Client: My target is a gene transfer agent (GTA) like protein from Nitrobacteraceae: MSAAHTAFFGDAEYTFRLTPALIVELEQKCGPIGLICHRVFNRQFAQSDISETIRLGLIGGGTDPKRAASLIAAYVADRPFAETWPIAAKTLERAWFGAPTHEEAKTT

My starting nanobody is: EVQLVESGGGLVQAGESLRLSCAASGSLANFDQVGWYRQPPGKQREGVAAIDAVGVPMYAESVKGRFAISKANAKNTVYLQMNSLRPEDTAVYYCKVDKGWYYYWGQGTQVTVSS

Predicted complex (target, then binder):
């Protein structure tokens, strides 16, 4: 199971997960996943690297595709990249490195 | 490792206000997101409010207009001002910081709103 990033985004907490099928979809739009990760991690990204990573991440995290498109329009399009880049980068980091072994802090 | 210490919880009457504080062991300028979550009795944890990397606040619909999140960079502290409190706001409130590879959570502070 591919690892997920979870964060508050726009109006609620959302999960961002790139499944294998969604990585293939991302590659159809943005080129090889290794180059996408390189561009995003090094701040050399195209706008579509950010918006498509977030959109497909939302879908992989369980958000309906129509709702995901609406969220991109509301909270990614025409927004500063300082807001949107961390969401895309973290989504790709989870796909690149997998889930961290750190326990959730609800118990100490 | 980042340590987070929450304070400001307590028992209040409906309609009253509380201010929660979350003191971080490191600079909040380096975090990708910092925010407040709550777990009502018998329910799953839910997002309440957050500040993104550029300082833009975001709110759950249920608290919009009543709660205000802010950050004091000089004190490495995040605040949640909770006004017009309702019994349904009763929950354990947690501070969360999203930094690098990890999420860091505080221990939680109890907020109880009686009618």

Where does it sit?

Consultant: Across the target's N-terminal strands, around Phe8, a helical face running from Ala82 to Phe97, and the tail beyond. The nanobody's CDR1 and CDR2 meet Phe8 and the helix, while CDR3 reaches all three regions. Numbering is sequential along each chain, with no antibody scheme. All structures and binding changes here are computed rather than measured.

Client: What's M58V/G100E/Y103E likely to do to binding?

Consultant: Likely nothing. Val58 keeps target Phe8 and Gly10, trading Phe9 for Asp11 and Ala12. Glu100 swaps a backbone hydrogen bond to target Lys90 for a salt bridge with Arg43, while Glu103 loses the tyrosine's hydrogen bonds. The pose shifts, so gains may offset losses. The start remains the incumbent, our best so far.

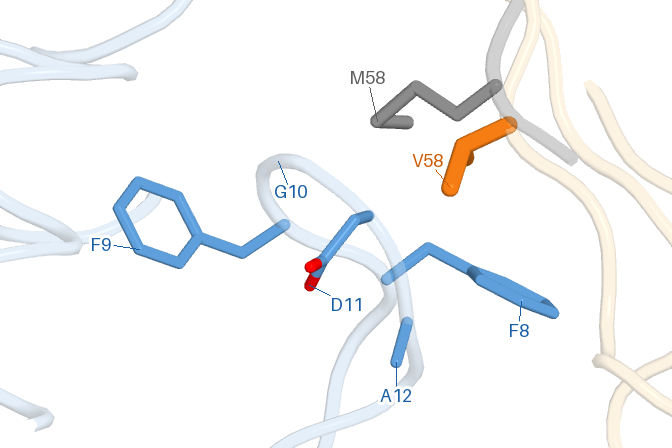
M58V beside target Phe8 through Ala12, with the old side chain gray, the new one orange and target residues blue. These views use one predicted model apiece and draw its polar contacts as dashes; a bond that most other predictions lack is treated as absent in the text.

Client: Would the D32G/D52L mutant bind better or worse than the incumbent?

Consultant: Better, by prediction, and it takes over. In CDR2, Leu52 packs against target Glu83 where Asp52 puts like charges together. Relieving that repulsion plausibly outweighs CDR1's lost salt bridge from Asp32 to target Lys90. Binder Lys96 also gains a salt bridge with Glu13.

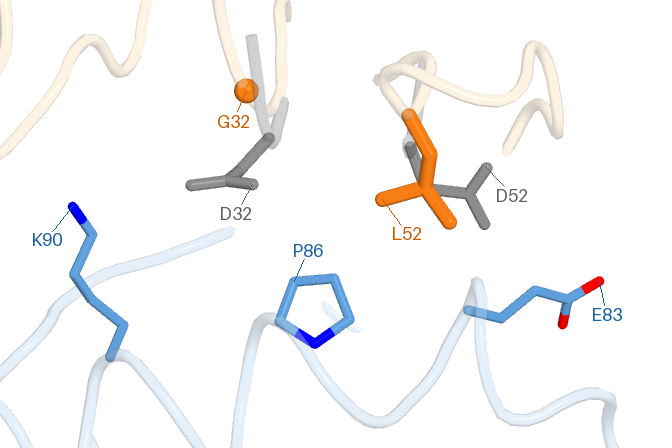
D32G/D52L with target Glu83, Pro86 and Lys90.

Client: Does Y102K/Y103S compromise binding?

Consultant: Yes, severely, in the prediction. In the incumbent's CDR3, Tyr102 rests against target His102, and Tyr103 hydrogen-bonds to His5, Arg94 and the Thr6 backbone. Serine probably cannot span that distance, but the mutant has no reliable pose to inspect.

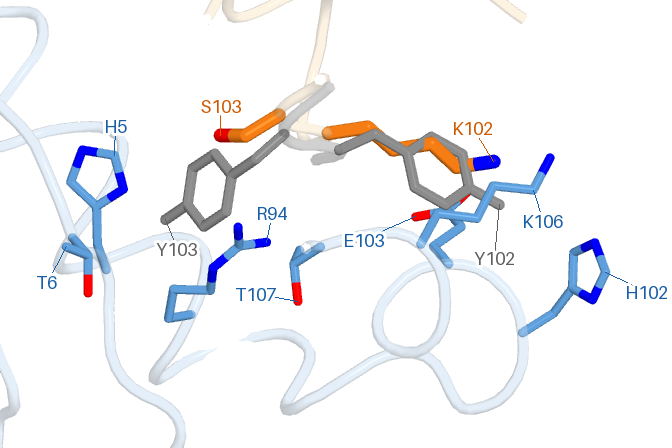
Y102K/Y103S laid onto the incumbent's pose, near target His5, Arg94 and His102.

Client: Does Q33V/V56E/W101Q/Y103E make the binder stick better?

Consultant: No, predicted binding is far worse, with no trustworthy placement. The edits remove Gln33's hydrogen bond to the target Phe8 backbone, the Trp101 ring against Phe97 and Pro100, and the Tyr103 ring. Glu56 would also put an acid near target Glu83. Any of these could contribute.

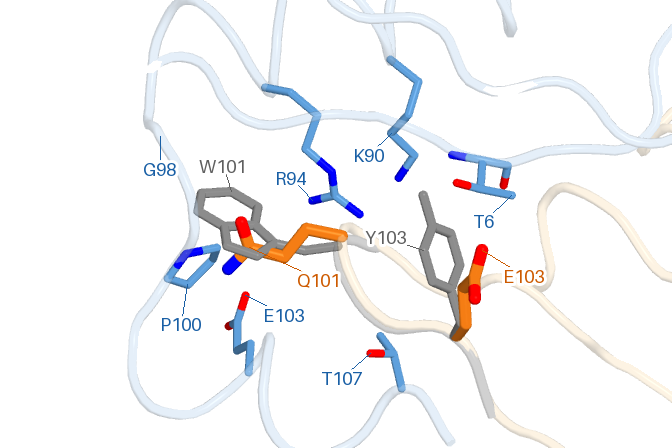
W101Q and Y103E laid onto the incumbent's pose, near target Thr6, Arg94 and Pro100.

Client: True or false: D98Y/W101Q/Y102S would favor binding.

Consultant: False; it is expected to disfavor binding strongly, and the pose is uncertain. Binder Asp98 only grazes target His5 here, but Trp101 and Tyr102 cover the target's helix end and tail. Smaller polar side chains presumably leave that surface bare.

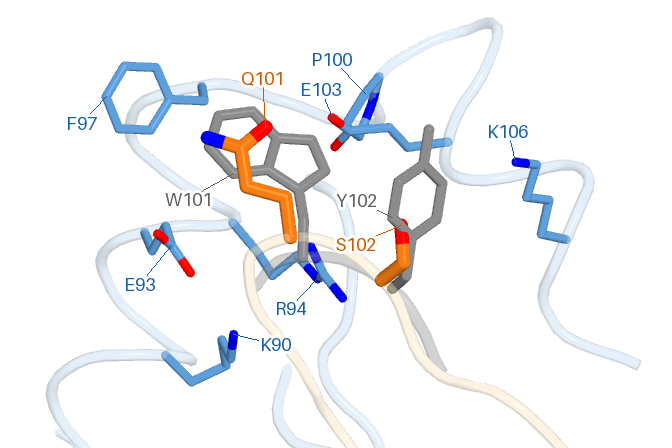
W101Q and Y102S laid onto the incumbent's pose, near target Glu93, Phe97 and Pro100.

Client: What's N30G/G32D/M58Q likely to do?

Consultant: Likely enhance binding, making this the incumbent. Asp32 restores the salt bridge with target Lys90. Gln58 gives up methionine's contact with Phe9 but keeps Phe8 and Gly10, and its amide hydrogen-bonds to the Gly10 backbone. Binder position 30 has no lasting contact either way. Both new polar interactions could help.

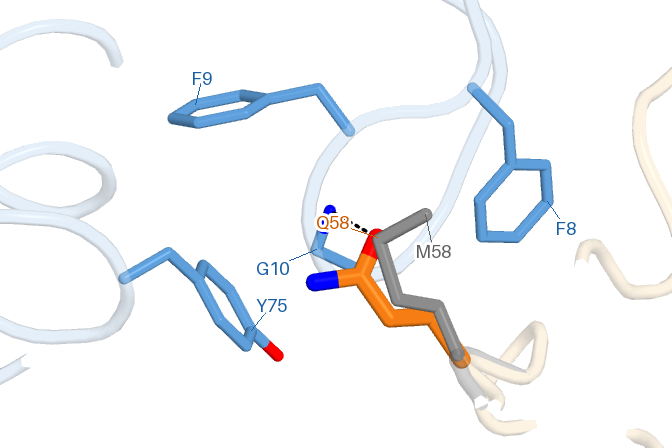
M58Q with target Phe8, Phe9 and Gly10.

Client: Would Q58M/Y102D bind better or worse?

Consultant: Worse, as modelled. Met58 regains target Phe9 but loses the Gly10 hydrogen bond. Asp102 bonds to the backbone of target Thr101 and His102 while giving up the ring's packing on Pro100. Binder Lys96's salt bridge also goes, so the cost can't be assigned to one edit.

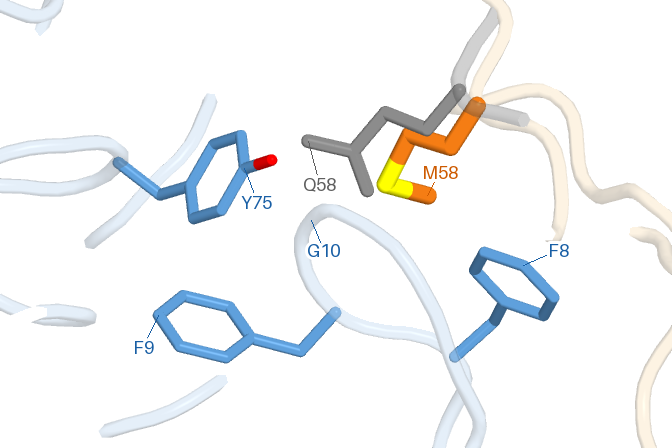
Q58M with target Phe8, Phe9 and Gly10.

Client: Does Q33M/V54Y/K96R/D98W compromise binding?

Consultant: Yes, the predicted loss is large, and no dependable pose emerges. In the incumbent, Gln33 bonds to the target Phe8 backbone, Val54 touches Ala82, and Lys96 and Asp98 pair with Glu13 and Lys90. Bulkier replacements may crowd the site as well as disrupt those pairings.

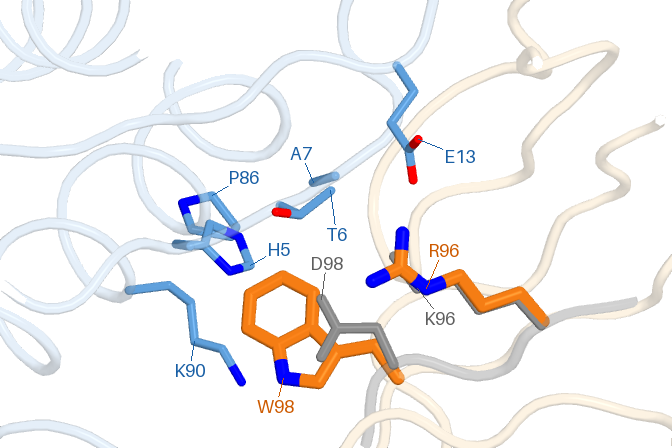
K96R and D98W laid onto the incumbent's pose, near target Thr6, Glu13 and Lys90.

Client: Does Q58M/W101F/Y103D improve its grip?

Consultant: No, computed binding falls sharply. Met58 again drops the bond to target Gly10. Phe101 keeps Glu93 and Phe97 but loses Gly98 through Pro100. Asp103 merely brushes the target, forfeiting the bonds to His5, Thr6 and Arg94. That is my main suspect, though binder Asp98 also loses its salt bridge.

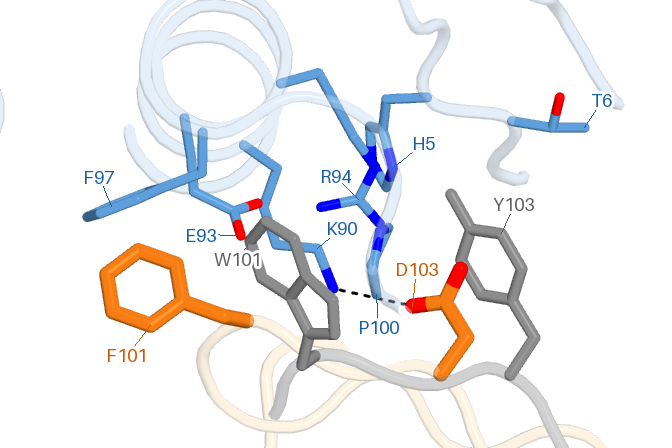
W101F and Y103D with target His5, Thr6, Arg94 and Phe97.

Client: True or false: D32N/Q33K/Y102H would favor binding.

Consultant: False; the prediction is far worse, without a credible pose. Asn32 lacks the charge to pair with target Lys90, and Lys33 would add positive charge nearby in place of the glutamine holding Phe8. Histidine also offers a smaller ring than Tyr102 to target Pro100.

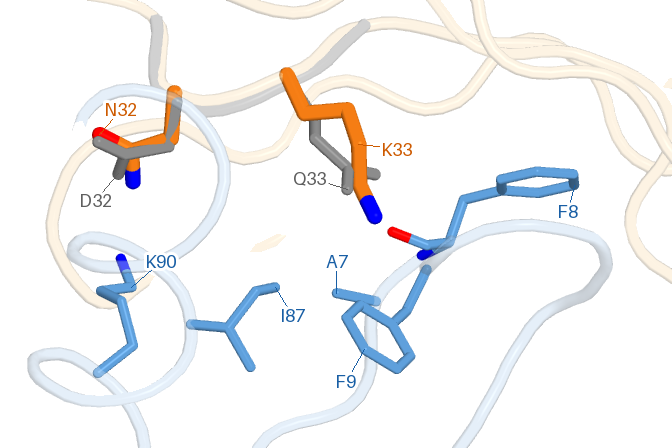
D32N and Q33K laid onto the incumbent's pose, near target Phe8 and Lys90.

Client: What's L52D/D98N likely to do?

Consultant: Likely diminish binding greatly. Asp52 hardly reaches target Glu83, where leucine packs, and neutral Asn98 loses the Lys90 salt bridge, only skimming His5 through Ala7. This fits a preference for no acid beside Glu83 and an acid beside Lys90, though the effects aren't separated.

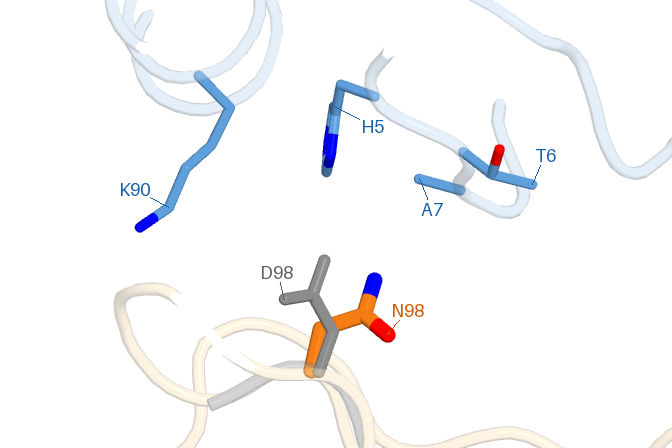
D98N with target His5, Thr6, Ala7 and Lys90.

Client: Would K96R/G100A bind better or worse?

Consultant: Far worse, by prediction. Arg96 keeps the hydrogen bond to the target Thr6 backbone but loses the Glu13 salt bridge, and Ala100 keeps glycine's backbone bond to Lys90. Binder Asp98's salt bridge and Gln33's packing on Phe8 disappear. Added bulk may unsettle CDR3, but the contacts don't fully explain so large a drop.

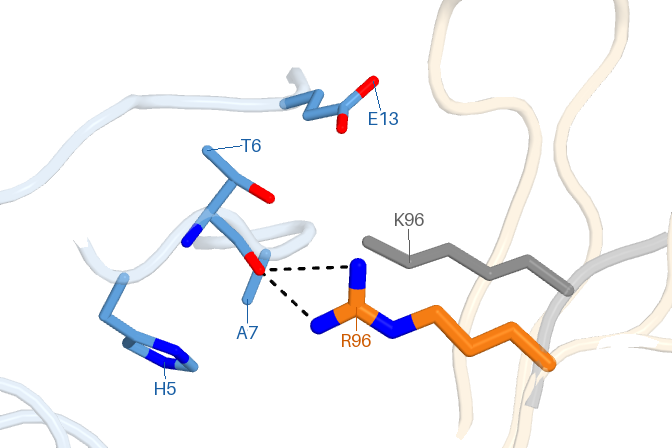
K96R with target Thr6 and Glu13.

Client: Does V54F/Q58T/Y103F compromise binding?

Consultant: Yes, heavily, as modelled, leaving the pose unresolved. Phe103 lacks the hydroxyl that tyrosine offers the target's His5 and Arg94 pocket. Thr58 may be too short to bond to Gly10, and Phe54 too large beside Ala82.

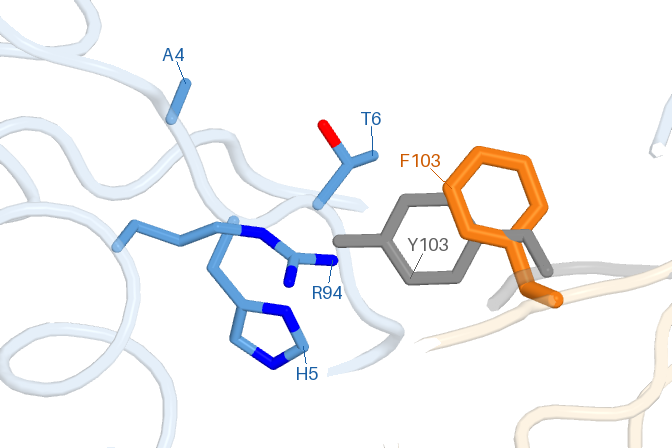
Y103F laid onto the incumbent's pose, near target His5, Thr6 and Arg94.

Client: Does A50M/L52V/Y59M/Y103F make it stick better?

Consultant: No, expected binding is much weaker, again without a convincing placement. Met50 adds bulk where alanine fits against target Phe8, Val52 shortens the reach toward Glu83, and binder Tyr59 has little contact to lose. The missing Tyr103 hydroxyl is a recurring suspect, though never tested alone.

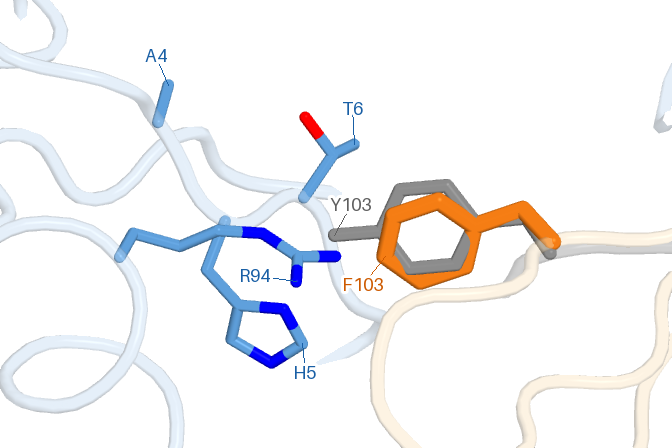
Y103F laid onto the incumbent's pose, beside target Ala4, His5, Thr6 and Arg94.

Client: True or false: D32E/K96L/Y103S would favor binding.

Consultant: False; it should disfavor binding markedly, and the model cannot place it reliably. Glu32 keeps the charge suited to target Lys90, but Leu96 has no amine for Thr6 or Glu13, and Ser103 has little of tyrosine's reach. The binder may lose its hold on the target's first strand.

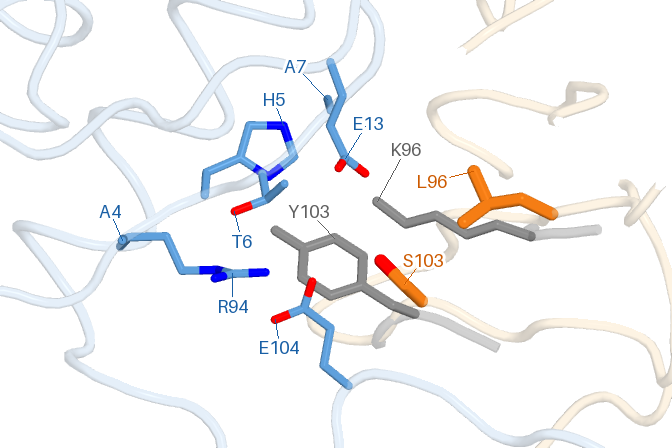
K96L and Y103S laid onto the incumbent's pose, near target His5, Thr6, Glu13 and Arg94.

Client: What's V34I/V56A/P57T/W101F likely to do?

Consultant: Likely enhance binding, so it becomes the incumbent. Phe101 gives up target Gly98 and Ala99 but retains Glu93, Phe97, Pro100 and the backbone bond to Arg94, suggesting the smaller ring suffices. Ala56 still touches Glu83, while binder positions 34 and 57 make no stable contact. Binder Tyr104 picks up target Glu104, and Lys96 loses its salt bridge. The contacts don't clearly explain the gain.

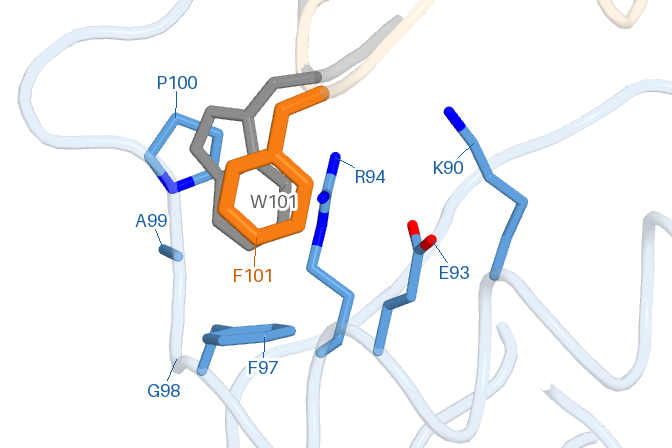
W101F with target Glu93, Arg94, Phe97 and Pro100.

Client: Would Y59W/F101I/Y103A/Y104F bind better or worse?

Consultant: Far worse, according to the prediction. Ile101 keeps the backbone bond to target Arg94 but loses the ring's packing, Ala103 loses the tyrosine's hydrogen bonds, and Phe104 lets go of Glu104. Trp59 stays peripheral, like the tyrosine before it. Losing the rings at 101 and 103 probably matters most.

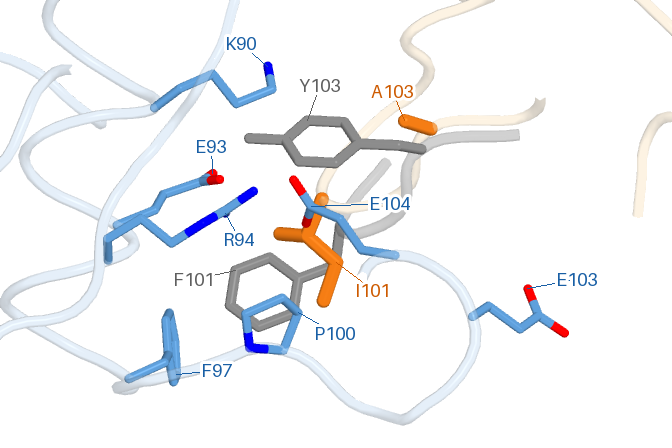
F101I and Y103A with target Glu93, Arg94, Phe97 and Pro100.

Client: Which design is best overall?

Consultant: The one carrying N30G/V34I/D52L/V56A/P57T/M58Q/W101F, with Asp32 restored. It has a confidently modelled interface and is predicted to bind far better than the start: EVQLVESGGGLVQAGESLRLSCAASGSLAGFDQIGWYRQPPGKQREGVAAILAVGATQYAESVKGRFAISKANAKNTVYLQMNSLRPEDTAVYYCKVDKGFYYYWGQGTQVTVSS

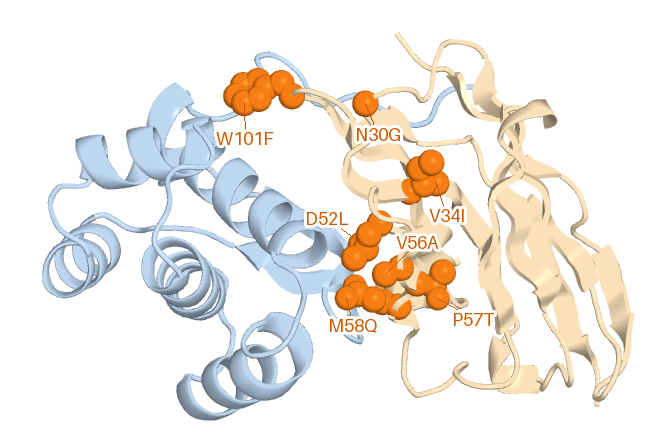
The final complex, with the target pale blue, the binder pale orange and side chains that differ from the start as orange spheres.

Client: So what does this target want from a binder?

Consultant: The predictions favor aromatic packing in CDR3, backed by hydrogen bonds to the target's exposed backbone. Binder position 101 suits phenylalanine or tryptophan against target Glu93, Phe97 and Pro100, with Tyr102 alongside. Tyr103 links target His5, Thr6 and Arg94. Every mutant replacing it scores far worse, except one that shifts its pose.

Along the target's strands, they favor binder Gln33, Gln58 and Lys96 as hydrogen-bonding partners, with a small Ala50 against Phe8. Along the helix, they favor Asp32 and Asp98 facing target Lys90, and uncharged Leu52, Val54 and Ala56 near Ala82 and Glu83.

Avoid acids beside target Glu83, stripping the CDR3 rings or the Tyr103 hydroxyl, and extra bulk at binder positions 50, 54, 96 and 98. Because the edits come in groups, each single-position preference remains an inference.